User: My target is the bacterial small ribosomal subunit protein uS5. Where does this minibinder sit on it?

Target sequence: MARGPRLVGRRAPSNRNAEGPQLDVRVVRSNKVSKTNKGGKTMSWSILVVVGDNKGSIGLGLGKARSIPDAIRKAEDAARKDMFKIEMIGNTIPHEVKAHYSSSTVVLRPAAPGTGVKAGSAVRQCLEAAGVHDVLAKCLGSRNNVNVAYATVKAFKELAKPEASAQRRGKDAKELVPWLERARKEEADHA

Starting binder: SDDDDEGNPGLTQAEKFREILKIGTWSAESYEDLIASAQEQIRGLKQELREAQAAGESEERIQHLRRKIRSGQEFLALLRERLAAL

Expert: The site spans the target's strands around V25, V27 and W45, the helix carrying I68, P69, I72 and E76, and nearby loops. The binder meets it with three helices and the loop after helix 1. Every structure and binding effect here is computed rather than measured. Each mutant is compared with the template, meaning the best design so far.

User: Binder L34, in helix 2, rests against target V27 and I72. Could L34W cost the binder some of its grip?

Expert: Yes, the predicted grip loosens sharply. No reliable bound arrangement emerges, so there are no new contacts to read. Tryptophan is probably too bulky for the space leucine fills between the target's strand and helix.

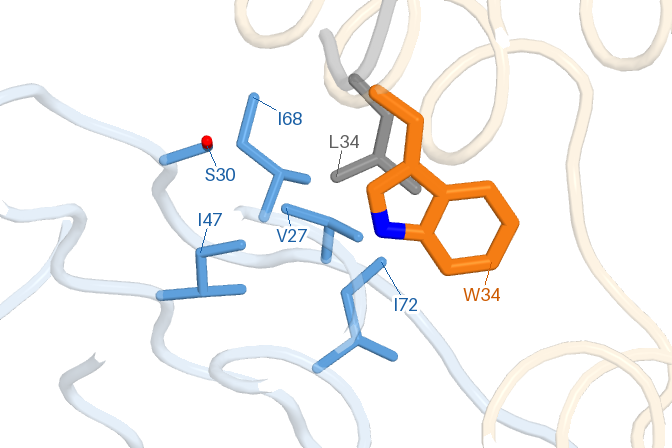
L34W overlaid on the template's pose, with the old side chain gray, the new one orange, and target V27, I47, I68 and I72 blue. Here and below, any dashes link polar atoms that lie close in one sampled model; the description keeps to bonds found in a majority of the models.

User: Binder S30, in helix 2, touches target V27 and hydrogen-bonds to its backbone. What's S30Q likely to do to binding?

Expert: Likely diminish it greatly. The mutant cannot be placed on the target with confidence. Glutamine can form hydrogen bonds too, but is presumably too long to make this one at such close quarters.

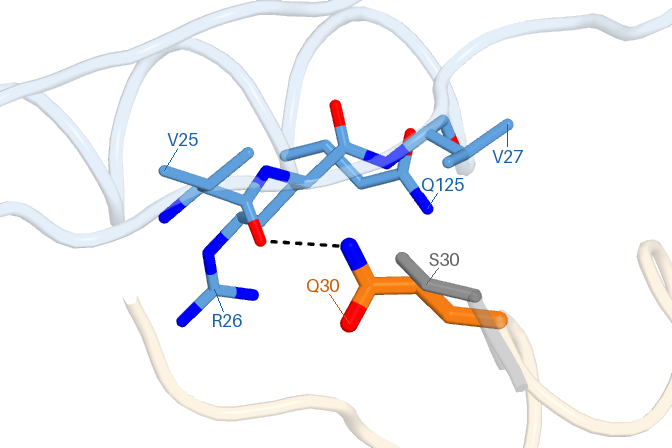
S30Q with target V25, R26, V27 and Q125.

User: Binder S37, in helix 2, hydrogen-bonds to the target's S30 and lies against its W45. Summarise the binding consequence of S37A.

Expert: Essentially unaltered binding is predicted, so the template stays. Alanine keeps the W45 contact but loses the hydrogen bond, and binder Q41 loses its bond to the target's R66 backbone. Neither bond appears essential.

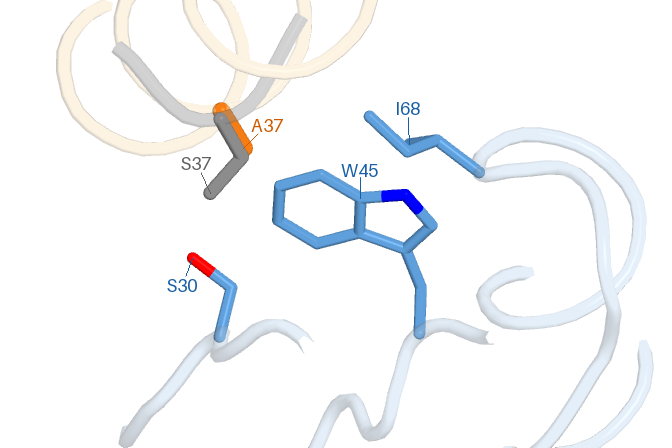
S37A with target S30, W45 and I68.

User: Back to binder L34 and its contacts with target V27 and I72. Could L34F weaken the hold?

Expert: Yes, the modelled hold is far weaker, with no dependable pose. Phenylalanine is hydrophobic like leucine, so greasiness alone seems insufficient. Taken with L34W, this suggests that a rigid aromatic ring fits poorly here.

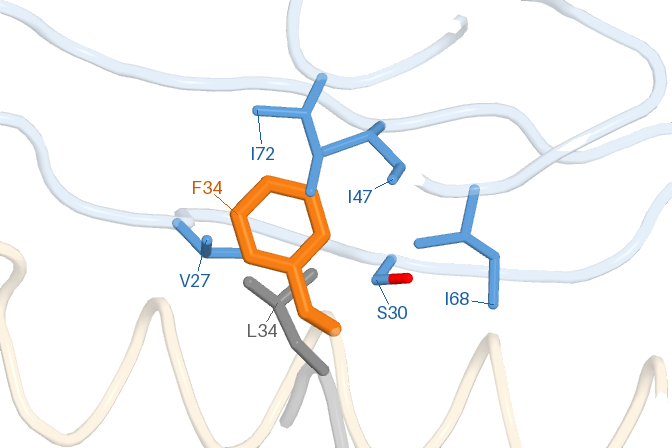
L34F overlaid on the template's pose, near target V27, I47, I68 and I72.

User: Binder S27, in the loop, only grazes target V25 and R26. What's S27F likely to do?

Expert: Likely reduce binding severely. The binder's placement becomes uncertain, and serine's faint contacts don't explain why. Perhaps the loop has no room for a ring when it lies along the target's strand.

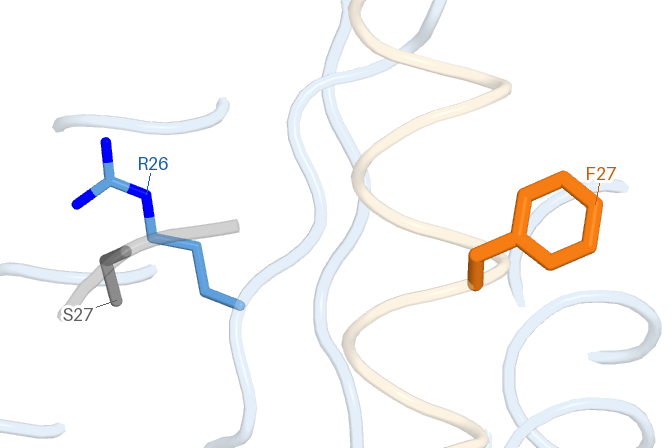
S27F overlaid on the template's pose, beside target R26.

User: Sum up the effect of S30V, which replaces the binder serine bonded to the backbone of target V27.

Expert: Much reduced binding is expected, and no trustworthy pose appears. Valine is fairly small, but it branches near the backbone and has no hydroxyl. It may both crowd the strand and leave a backbone group without a partner.

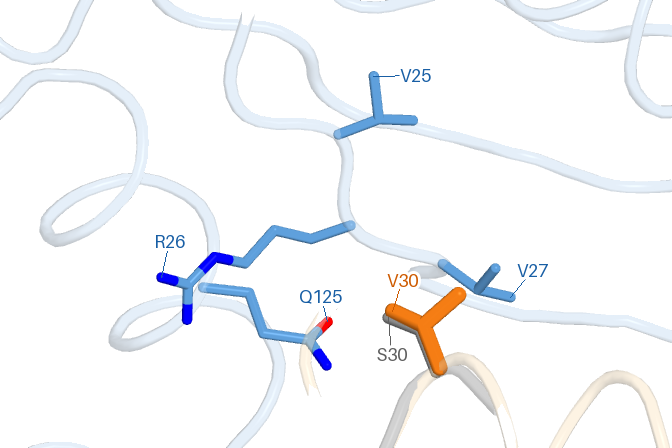
S30V overlaid on the template's pose, near target V25, R26, V27 and Q125.

User: Binder W26 reaches from the loop to target V25, V27, I72 and E76. Could W26A cost some grip?

Expert: Yes, the computed grip slackens greatly, leaving no clear binding position. Alanine's methyl group probably cannot cover the hydrophobic patch formed by the target's two valines and isoleucine.

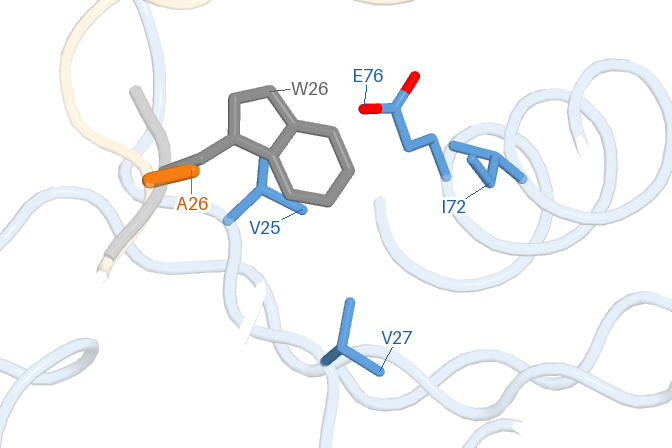
W26A overlaid on the template's pose, with target V25, V27, I72 and E76.

User: Binder D33, in helix 2, hardly reaches target V27. What's D33I likely to do to binding?

Expert: Likely enhance it, and this mutant becomes the template. Isoleucine settles against target V27, and the pose shifts. A plausible reason is that a charged group, costly to shield from water, gives way to a nonpolar one that extends the hydrophobic surface beside binder L34.

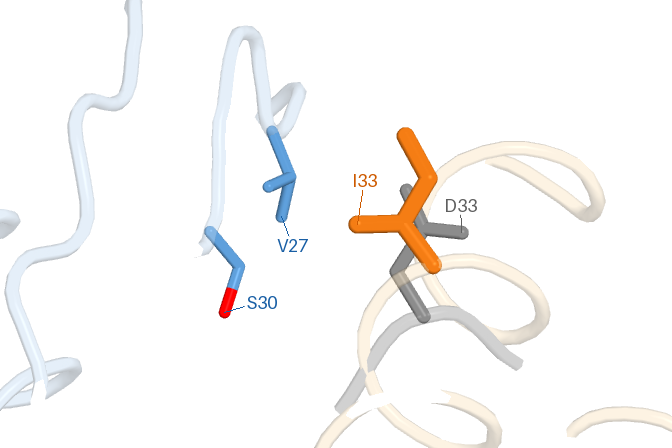
D33I with target V27 and S30.

User: With I33 in place, binder S30 still touches target V27 and bonds to its backbone. Summarise the consequence of S30W.

Expert: Greatly reduced binding is predicted. The binder adopts a different pose, where tryptophan contacts target L7, R10, A12 and I72 and hydrogen-bonds to the R11 backbone. The ring apparently cannot fit where serine sits, and its new partners don't make up for the lost arrangement.

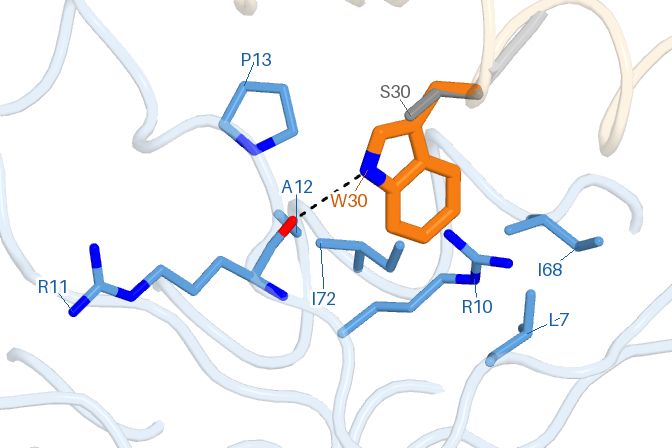
S30W with the template overlaid on the new pose, near target L7, R10, R11, A12 and I72.

User: Binder I23, in helix 1, leans on target E76, and its backbone hydrogen-bonds to target R80. Could I23V loosen the grip?

Expert: No, the predicted grip stays about as before, and the template keeps isoleucine. Valine preserves both interactions, though binder T25 loses touch with target Q22. A backbone bond needs no particular side chain, which may explain the tolerance.

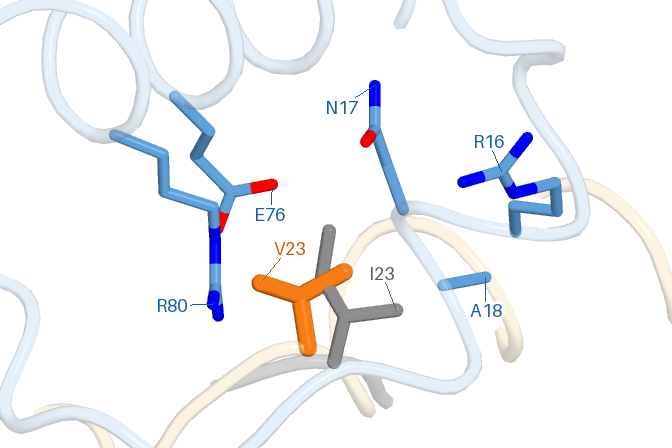
I23V with target R16, N17, E76 and R80.

User: Binder R18, in helix 1, has no lasting contact with the target. What's R18W likely to do to binding?

Expert: Likely very little, so it isn't carried forward. Tryptophan meets target G4 and P5, and the pose shifts. Binder Q13 picks up target S67 and P69, binder K16 also reaches P69, and binder F75 leaves target I72. The gains may offset the loss, or contacts near the target's N-terminus may simply be worth little.

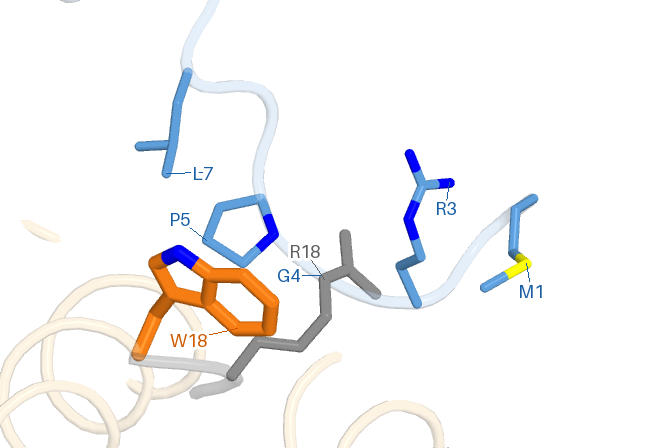
R18W with target M1, R3, G4, P5 and L7.

User: Binder E15, also in helix 1, likewise lacks a steady partner on the target. Summarise what E15Q means for binding.

Expert: Practically unchanged binding is expected, and the template stands. Glutamine makes no consistent contact either, so the negative charge here seems to matter little to the interface.

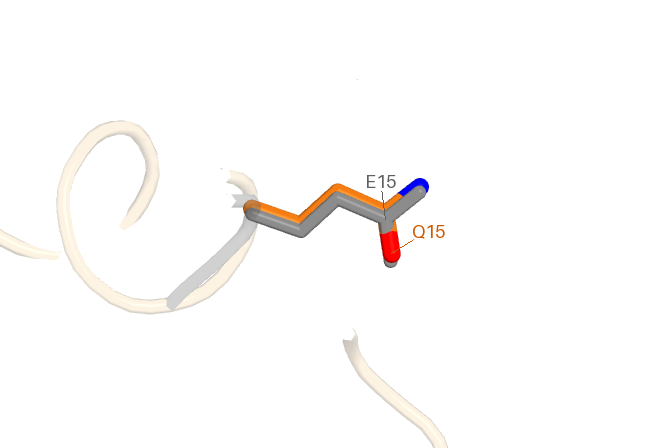
E15Q with the template overlaid on the new pose and no target residue close enough to draw.

User: Return to binder W26, against target V25, V27, I72 and E76. Could W26F cost the binder some of its hold?

Expert: No, the modelled hold tightens, and this mutant, still carrying D33I, becomes the template. Phenylalanine keeps target V25, V27 and I72 but gives up E76. As the pose shifts, binder Q13 gains target S67 and P69, and binder K16 gains P69. Binder F17, T25 and F75 lose target P69, Q22 and I72, respectively.

Given the alanine result, this position seems to need a substantial hydrophobic group, with a single ring perhaps seating better than tryptophan's fused pair. The contacts don't show whether the benefit comes from local fit or from the wider shift.

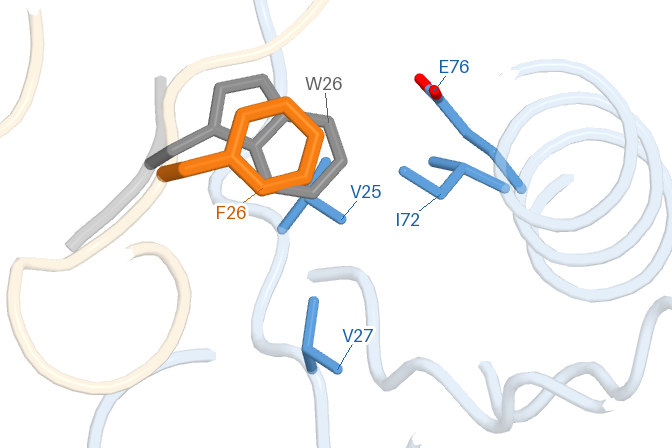
W26F with target V25, V27, I72 and E76.

User: In this template, binder S30 retains its contact with target V27 and the bond to that backbone. What's S30K likely to do?

Expert: Likely diminish binding drastically, with no convincing pose. Lysine brings length and charge to what looks like a tight spot. Like glutamine, valine and tryptophan, it is larger than serine and lacks the hydroxyl, so crowding and the lost bond may both contribute.

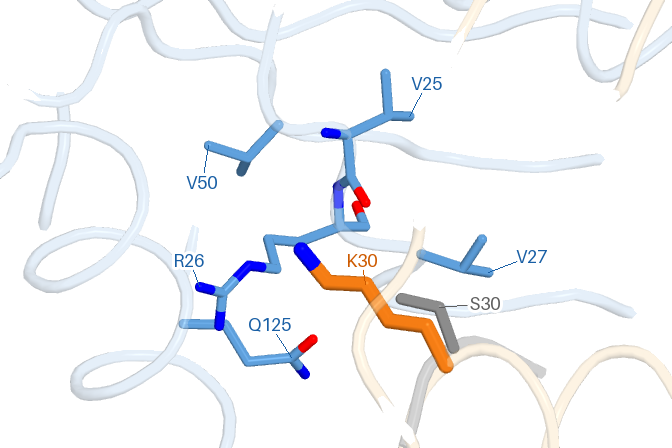
S30K overlaid on the template's pose, near target V25, R26, V27, V50 and Q125.

User: Binder I23 now touches target R16, N17, E76 and R80, while its backbone bonds to R80 and to the backbone of target L23. Summarise the consequence of I23Y.

Expert: Roughly unaltered binding is predicted, so isoleucine stays. Tyrosine keeps both backbone bonds but rests only against target R16. Together with I23V, this suggests the backbone matters more here than the exact side-chain shape.

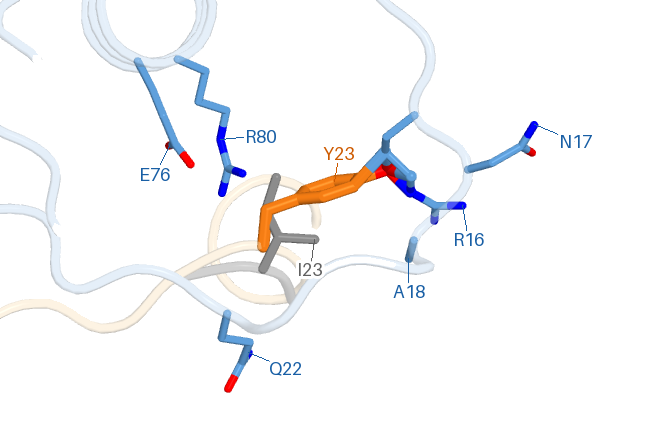
I23Y with target R16, N17, Q22, E76 and R80.

User: Which design ranks highest overall?

Expert: The one combining D33I and W26F, whose predicted binding is far better than the starting binder's and whose interface is modelled with confidence.

Its sequence: SDDDDEGNPGLTQAEKFREILKIGTFSAESYEILIASAQEQIRGLKQELREAQAAGESEERIQHLRRKIRSGQEFLALLRERLAAL

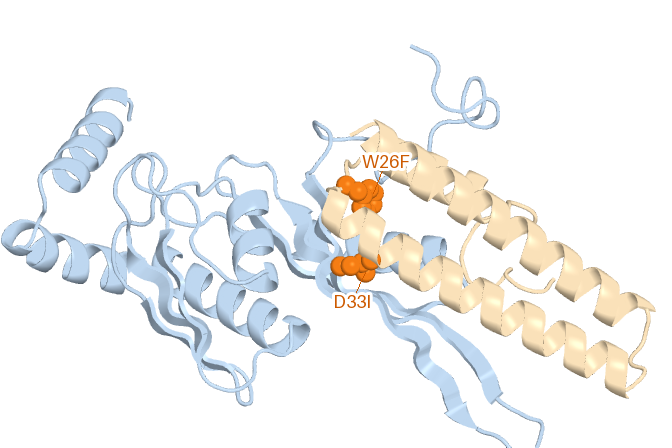
The whole final complex, with the target pale blue, the binder pale orange, and the D33I and W26F side chains as orange spheres.

User: What does this target want from a binder?

Expert: The predictions favor well-fitted hydrophobic cover over target V25, V27 and I72. On the binder, that means phenylalanine at 26, isoleucine rather than aspartate at 33, and leucine at 34. Amid these, they favor serine at 30, small and able to hydrogen-bond to the target's V27 backbone.

Around that core, the backbones of binder I23 and T25 pair with target L23 and V25. Binder Q13, K16, F17, I20 and F75 cover the target's S67 to R73 stretch. Binder S37, E40 and Q41 meet target W45, and E40 forms a salt bridge with target K32. Most of these positions go unedited, so their preferences are unknown.

The edits at binder 15, 18, 23 and 37 make little predicted difference, even when they add contacts. What the predictions disfavor is alanine at 26, phenylalanine at 27, aromatic bulk at 34, and larger side chains in place of serine at 30.